# Side-chain replacements in a nanobody against a PqqD family protein

The target is a PqqD family protein from Entotheonella.

Target sequence: MKNETFILQPESRLCRSDRILTQQADDTMILLSIHSGQYYELNEVGHCVWELCDGTKRVDEMIAMVCATYEAPAEVIRADVMTLLQDLIEEKLLFLAEVP

Starting nanobody (numbered sequentially, not by an antibody scheme): QVQLQESGGGLVQAGGSLRLSCAASGGTDSIIAMGWFRQAPGKEREFVAASYRLGTTPYYADSVRGRFTISRDNAKNTVYLEMNSLKPEDTAVYYCAASTRWLGLVREPNGYDFWGQGTQVTVSS

Here is the predicted structure of the unmutated complex.
């Protein structure tokens, strides 16, 4: 059953789920969801974004940090980072940080 | 609609090399990963290699690691597969595939939304 569609805002902050096992492989990071039993491979950029999701950074800040780190058109970085974040939320690997 | 066109297949002797190309057209802004699969007669389609548009870390099947290299030219929306040290076991139809999802299980055929028609690679002994 698909849950309600969620649209990420530039000011949103995201936290990693604590029900995930992680393992650093040579060039990739492997995430295992305890919720679904499924595992995922993130490349170096996906790993970078995953580490930024500690509840303290806004989505627009994360995109800016990725832009400062990787040479690619800004529109490509924004589109692909937003797609990654949305996919991680849909798989219950990330969730919105609570407003203090 | 995204269209994928492979080229570069052919007949080659064992130990030889080929370079495959796959050009994407039509709505390519949504493509975030491209990859290669292959299918030998009587076998299931199997993963060969993949690369995300953003990032440089490629993914390879164990059977081709160290022999094949995937690369992308994002300006041309084109992915390449350089195949070296070819073996008769590499004989197959090679398919290009594209995905609009990050977590679409990049090693699995059902993680890809668009497919080329395939190009034959035949490696003679």
């Amino acid at each position: 059953m698909k849950n309600e569609t969620f649209i990420l805002q530039p000011e949103s902050r995201l936290c990693r789920s604590d029900r995930i096992l992680t393992q650093q492989a040579d060039d990739t990071m492997i995430l295992l969801s305890i919720h679904s039993g499924q595992y995922y491979e993130l490349n170096e950029v996906g790993h970078c974004v995953w580490e930024l999701c500690d509840g303290t950074k806004r989505v627009d800040e994360m995109i800016a940090m990725v832009c400062a780190t990787y040479e690619a058109p800004a529109e490509v970085i924004r589109a692909d980072v937003m797609t990654l974040l949305q996919d991680l939320i849909e798989e219950k690997l990330l969730f919105l940080a609570e407003v203090p | 609609q995204v269209q994928l066109q492979e080229s570069g297949g052919g007949l080659v002797q064992a130990g030889g090399s080929l370079r495959l190309s796959c050009a994407a057209s039509g709505g390519t802004d949504s493509i975030i990963a491209m990859g290669w699969f292959r299918q030998a007669p009587g076998k299931e389609r199997e993963f060969v290699a993949a690369s995300y548009r953003l990032g440089t870390t490629p993914y390879y099947a164990d059977s081709v690691r160290g022999r094949f290299t995937i690369s992308r030219d994002n300006a041309k929306n084109t992915v390449y597969l350089e195949m070296n040290s070819l073996k008769p076991e590499d004989t197959a139809v090679y398919y290009c595939a594209a995905s609009t999802r990050w977590l679409g299980l990049v090693r699995e055929p059902n993680g890809y939304d668009f497919w080329g028609q395939g190009t034959q690679v035949t490696v003679s002994s």

All structures and outcomes here come from computational prediction, and none is measured in an assay.

## 1. Tyr52Gln and Tyr59Thr

Tyr52Gln with Tyr59Thr, both in CDR2, versus the starting template: a large advantage to the template in predicted binding. Tyr59 lies against the target's Thr28, Glu41 and Asn43 and hydrogen-bonds to the backbone of the last two, whereas threonine only grazes Thr28 and Glu41. Gln52 still meets target Asn43, but the binder shifts and its Trp102 loses several contacts. The shorter reach at 59 is a plausible cause, though the two replacements are not separated.

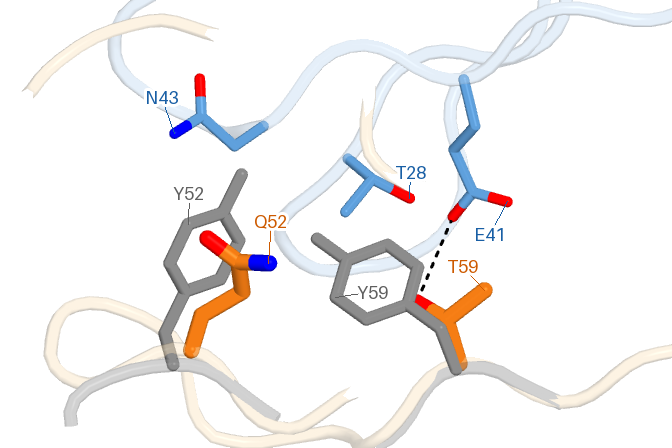
Tyr52Gln and Tyr59Thr near target Thr28, Glu41 and Asn43, with the old binder laid onto the new pose (old side chains gray, new ones orange, target residues blue). Throughout, dashed lines are the polar contacts of just the one model drawn; only those that persist from model to model count as bonds in the text.

## 2. Tyr52Asn

With Tyr52Asn alone, modelled binding drops sharply. Tyr52 rests on target Asn43, while the asparagine candidate cannot be placed reliably on the target. The ring may support the shape of CDR2 as well as making this small contact.

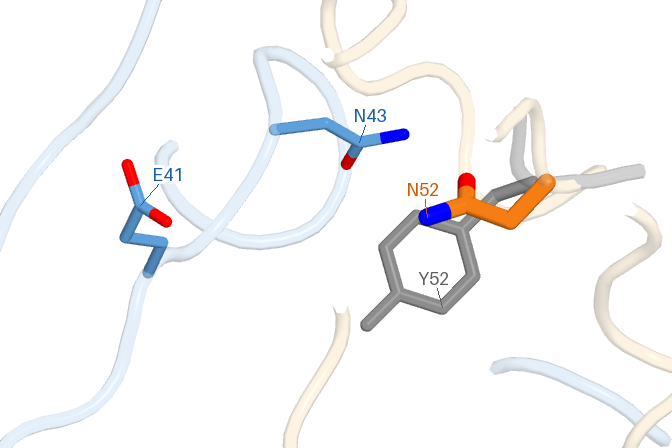
Tyr52Asn overlaid on the template's pose, beside target Glu41 and Asn43.

## 3. Leu54Asn

Leu54Asn in CDR2 is expected to lower affinity greatly. Leucine nestles against Val45, Ile77 and Asp80 on the target's helices, and its backbone hydrogen-bonds to target Asn43. The candidate has no convincing docked arrangement. Asparagine is similar in size but polar, so it probably suits this largely hydrophobic patch poorly.

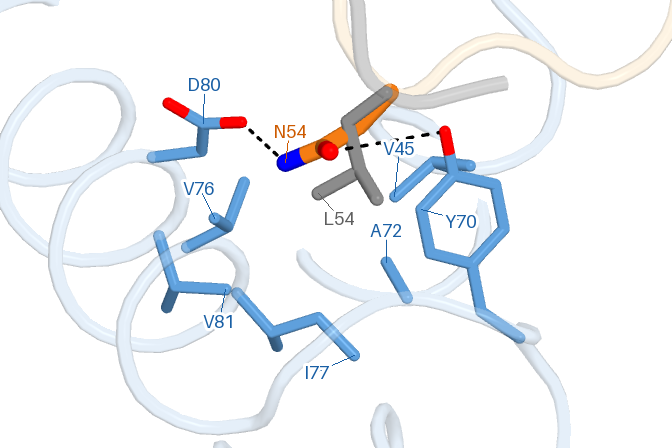
Leu54Asn among target Val45, Val76, Ile77 and Asp80.

## 4. Tyr59Asn and Trp102His

Between the template and a candidate with Tyr59Asn in CDR2 and Trp102His in CDR3, predicted binding favors the template. Asn59 hydrogen-bonds to target Glu41 but lacks tyrosine's broad packing. His102 keeps tryptophan's contact with target Asp80, Thr83 and Leu84 and hydrogen-bonds to Thr83, yet gives up Asn43, Gly46 and the hydrogen bonds to Asp80 and Asp87.

Binder Leu105 and Val106 pick up contacts with target Glu41, while binder Arg107 loses its salt bridge there and CDR2 loses backbone hydrogen bonds. Either smaller side chain could account for the decline.

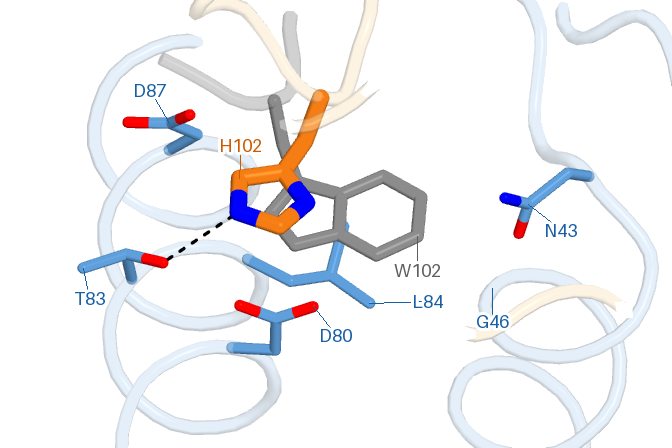
Trp102His with target Asn43, Gly46, Asp80, Thr83, Leu84 and Asp87.

## 5. Tyr52Asn and Gly55Lys

When Tyr52Asn is paired with Gly55Lys in CDR2, computed binding falls steeply. Gly55 brushes target Asn43, Glu44 and Val45, and the candidate yields no dependable complex. Tyr52Asn does this on its own, so the lysine's effect cannot be judged.

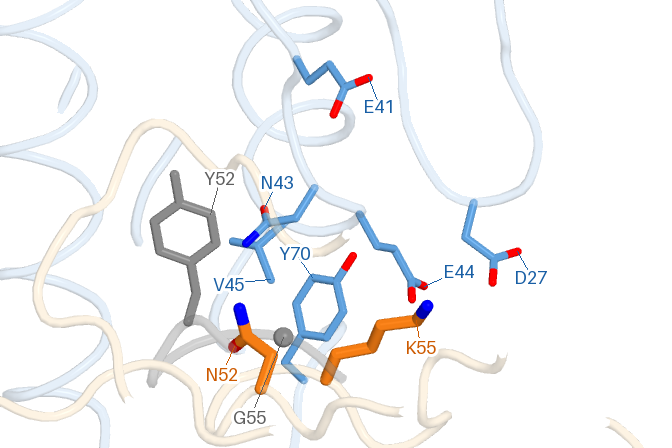
Tyr52Asn and Gly55Lys near target Glu41, Asn43, Glu44 and Val45.

## 6. Trp102Asp and Leu105Asn

Trp102Asp and Leu105Asn in CDR3 are expected to weaken affinity severely. Trp102 spans the target surface from Asn43 to Leu84, while Leu105 only skims target Gln38 and Tyr39. The candidate's placement is uncertain. Aspartate removes the ring and would put a negative charge near target Asp80 and Asp87, making it the likelier cause.

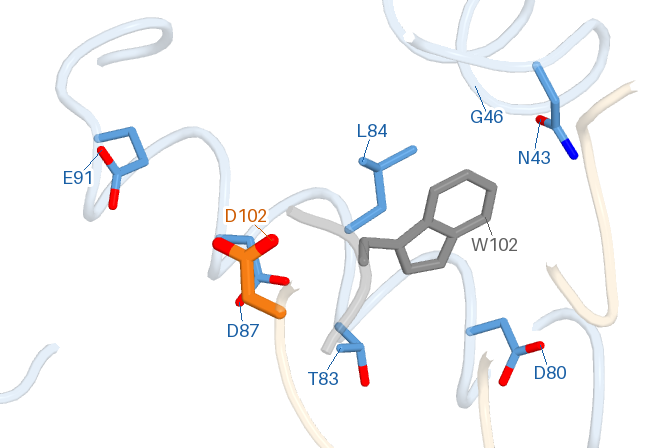
Trp102Asp overlaid on the template's pose, near target Asp80, Leu84 and Asp87.

## 7. Trp102Leu

Trp102Leu versus the template: a large advantage to the template in modelled binding. The backbone hydrogen bond to target Asp87 survives, but all of tryptophan's packing disappears, along with its bond to the target Asp80 backbone. Hydrophobicity alone seems insufficient here, and the site probably needs the reach and flat face of a ring.

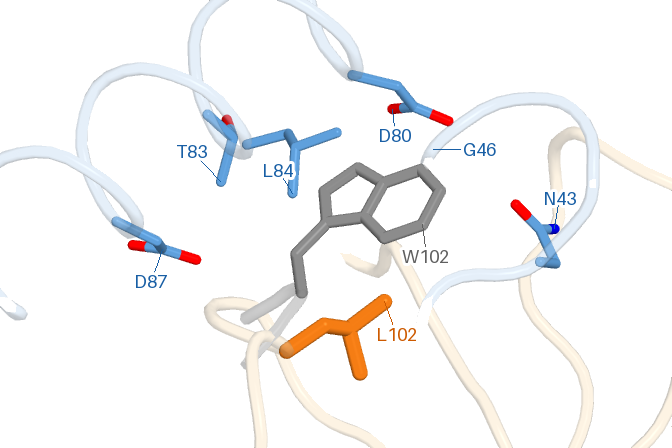
Trp102Leu with target Asn43, Gly46, Asp80, Thr83, Leu84 and Asp87.

## 8. Leu105Pro

With Leu105Pro in CDR3, predicted binding rises, and this candidate becomes the template. Leucine makes only glancing contact with target Gln38 and Tyr39, and proline has no consistent partner, so contacts do not explain the gain. Proline restricts the backbone and may steady the loop in a useful shape.

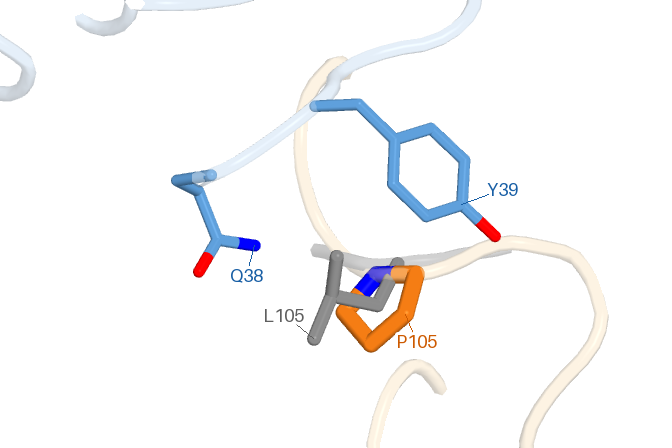
Leu105Pro near target Gln38 and Tyr39.

## 9. Leu54Asn

Leu54Asn, now on the Pro105 template, is expected to cut affinity sharply. Leucine's packing against target Val45, Ile77 and Asp80 again gives way to an unreliable complex. The change in CDR3 apparently does not relieve the need for a nonpolar side chain at 54.

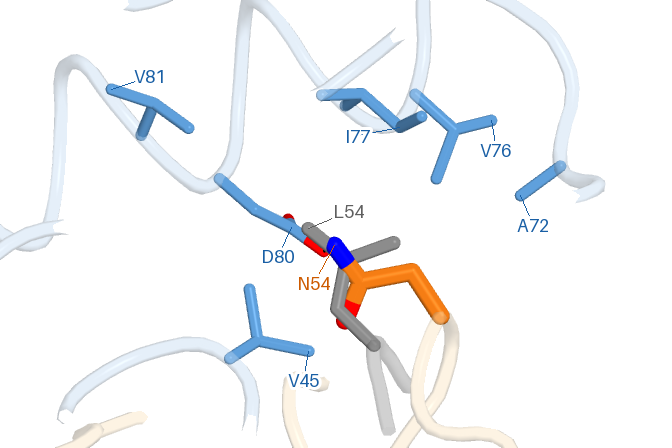
Leu54Asn beside target Val45, Val76, Ile77 and Asp80.

## 10. Leu54Met

Set against Leu54Met, the template has the advantage in computed binding. Methionine keeps the backbone bond to target Asn43 and the packing against Val45, Ile77 and Asp80, while binder Trp102 trades packing on target Asp80 for Val45. Such similar contacts do not clearly explain the loss. Branched leucine may fit more snugly than flexible methionine.

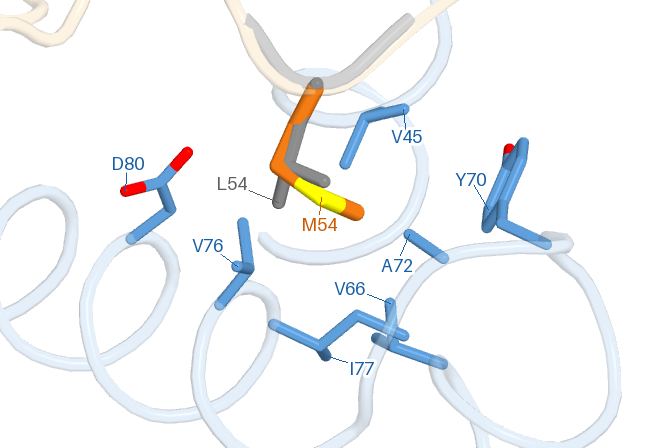
Leu54Met among target Val45, Tyr70, Ile77 and Asp80.

## 11. Trp102Tyr and Gly104Ile

With Trp102Tyr and Gly104Ile in CDR3, modelled binding rises greatly, and both join Pro105 in the template. Tyr102 keeps a ring against target Gly46, Asp80 and Leu84, along with the backbone bond to Asp87. It also forms new hydrogen bonds to target Asn43 and the Gly46 backbone, as suits a ring tipped with a hydroxyl.

Ile104 lightly touches target Tyr40 and Glu41, where glycine has no lasting contact. Relative to the previous template, binder Arg53 gains packing on target Asp80, and binder Leu103 recovers a backbone bond to target Asp87. Tyrosine's bonds are an appealing explanation, but isoleucine may also stiffen the loop, so the credit belongs to the pair.

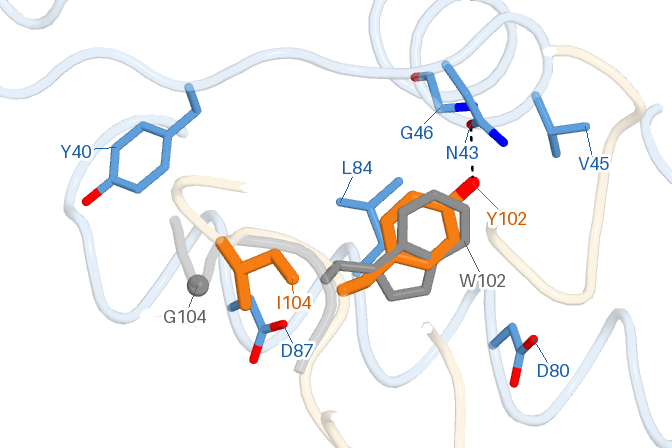
Trp102Tyr and Gly104Ile with target Tyr40, Asn43, Gly46, Asp80, Leu84 and Asp87.

## 12. Gly55Arg

Gly55Arg in CDR2 is expected to lower affinity by a wide margin. Glycine sits just against target Asn43, Glu44 and Val45, and with arginine no trustworthy pose emerges. There may be too little room for a long side chain, or the turn may need glycine's backbone freedom.

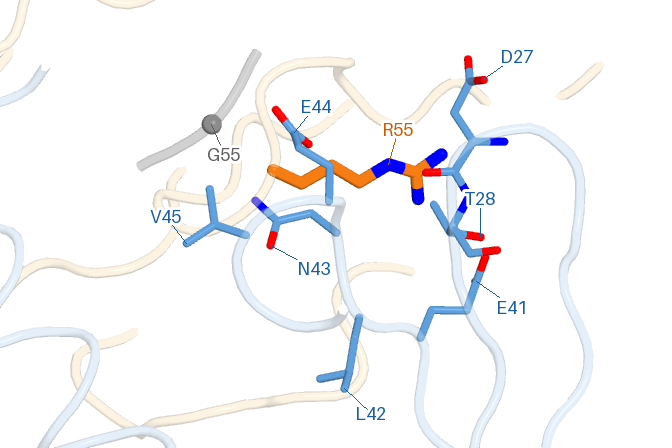
Gly55Arg overlaid on the template's pose, beside target Asn43, Glu44 and Val45.

## 13. Thr56Gly and Pro105Asn

Thr56Gly in CDR2 with Pro105Asn in CDR3, versus the template: predicted binding favors the template. Gly56 keeps the backbone bond to target Glu44 but has no hydroxyl for the side-chain bond. Pro105, which in this template lies against target Tyr40, gives way to an asparagine with no stable contact. Hydrogen bonds from binder Thr57's backbone to target Glu44, and from binder Tyr59 to target Asn43, also vanish. Either replacement could contribute.

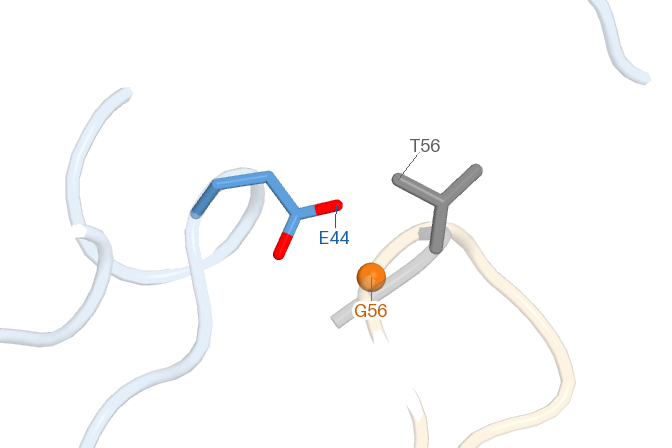
Thr56Gly next to target Glu44.

## 14. Leu54Ser

With Leu54Ser, computed binding drops steeply. Leucine in this template covers target Val45, Val76, Ile77 and Asp80, whereas the serine candidate has no well-defined placement. A small polar side chain presumably leaves the patch unfilled, in line with the asparagine results.

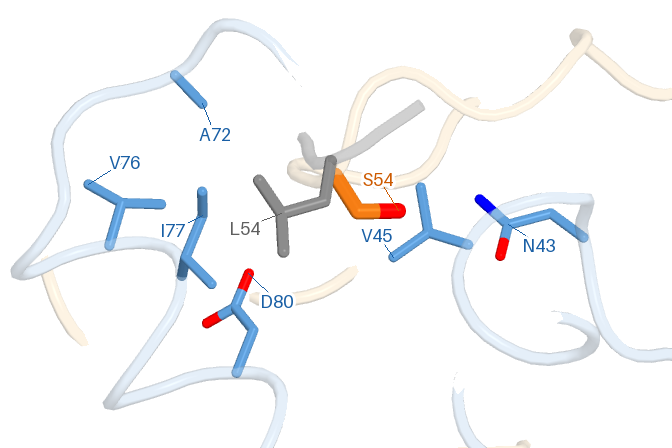
Leu54Ser overlaid on the template's pose, near target Val45, Val76, Ile77 and Asp80.

## 15. Tyr52Asp and Tyr59Ser

Tyr52Asp and Tyr59Ser are expected to reduce affinity drastically. Both tyrosines lean on target Asn43, and Tyr59 also covers target Thr28 and Glu41. Without them the complex cannot be modelled with confidence. Lost ring surface and a new negative charge near an acidic stretch of the target may both matter.

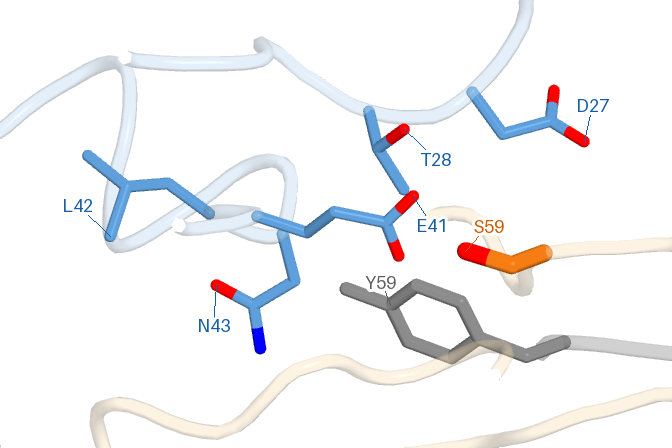
Tyr59Ser near target Thr28, Glu41 and Asn43.

## 16. Leu54Phe

Leu54Phe versus the template: advantage to the template in modelled binding. The ring keeps contact with target Val45, Ile77 and Asp80 and reaches Tyr70 and Ala72, but loses Val76 and the backbone bond to Asn43. Binder Thr56 and Thr57 also lose hydrogen bonds to target Glu44. The extra bulk probably nudges CDR2 away from its polar partners, outweighing the new packing.

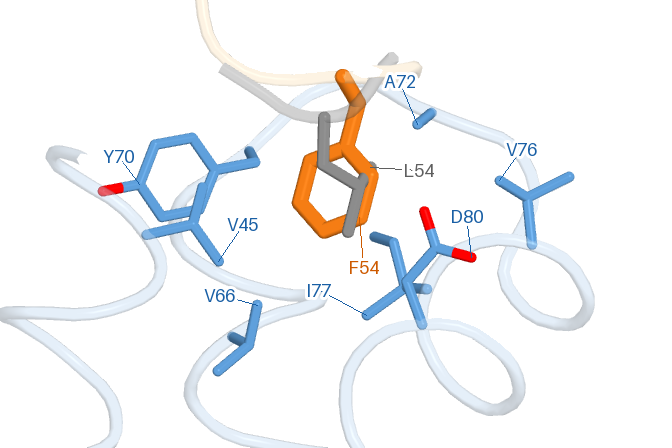
Leu54Phe among target Val45, Tyr70, Ala72, Val76, Ile77 and Asp80.

## 17. Leu103Asn

With Leu103Asn in CDR3, predicted binding falls sharply. Leucine fits against target Tyr40, Asp87, Leu88 and Glu91. Asparagine stays against Asp87 and Glu91 and adds hydrogen bonds to both, but leaves Tyr40 and Leu88. Those bonds compete with water and seemingly cannot make up for the lost hydrophobic contact.

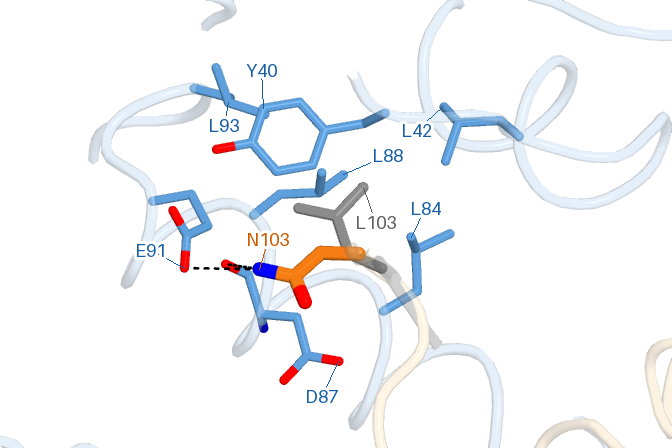
Leu103Asn with target Tyr40, Asp87, Leu88 and Glu91.

## The final design

Candidate 11 is the best overall, carrying Trp102Tyr, Gly104Ile and Leu105Pro. Its predicted binding is far better than the starting nanobody's, and its interface is modelled with confidence.

Final sequence: QVQLQESGGGLVQAGGSLRLSCAASGGTDSIIAMGWFRQAPGKEREFVAASYRLGTTPYYADSVRGRFTISRDNAKNTVYLEMNSLKPEDTAVYYCAASTRYLIPVREPNGYDFWGQGTQVTVSS

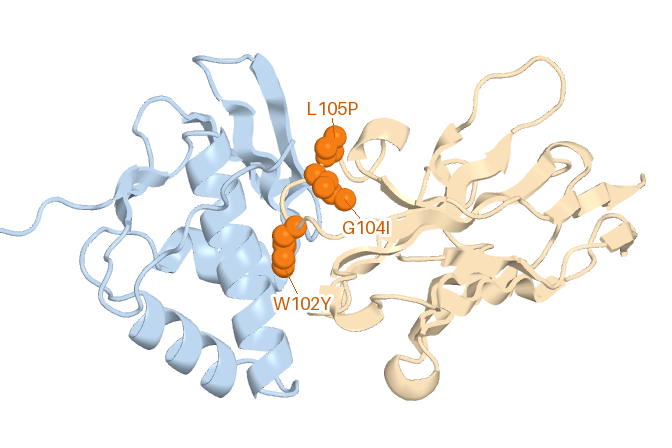
The whole final complex, with the target pale blue, the binder pale orange and the side chains that differ from the start as orange spheres.

## What this target wants from a binder

In CDR3, the predictions favor a large aromatic ring at 102, against target Gly46, Asp80 and Leu84, and a nonpolar leucine at 103, against target Tyr40 and Leu88. The best combination has Tyr102 together with Ile104, plus a proline at 105 that may help through loop shape.

In CDR2, they favor leucine at 54 for the target's Val45, Val76 and Ile77 patch, glycine at 55, and tyrosines at 52 and 59 around target Asn43. Binder Thr56 and Thr57 supply hydrogen bonds to target Glu44, though the evidence for positions 56 and 59 comes only from paired replacements. Binder Arg53 and Arg107 form salt bridges with target Asp80 and Glu41 respectively, but like Thr57 they are never varied.

The predictions disfavor polar side chains at 54 and 103, longer or bulkier ones at 54, arginine at 55, and loss of the ring at 52 or 102. They also disfavor new contacts that come at the cost of existing hydrophobic packing or the CDR2 hydrogen bonds.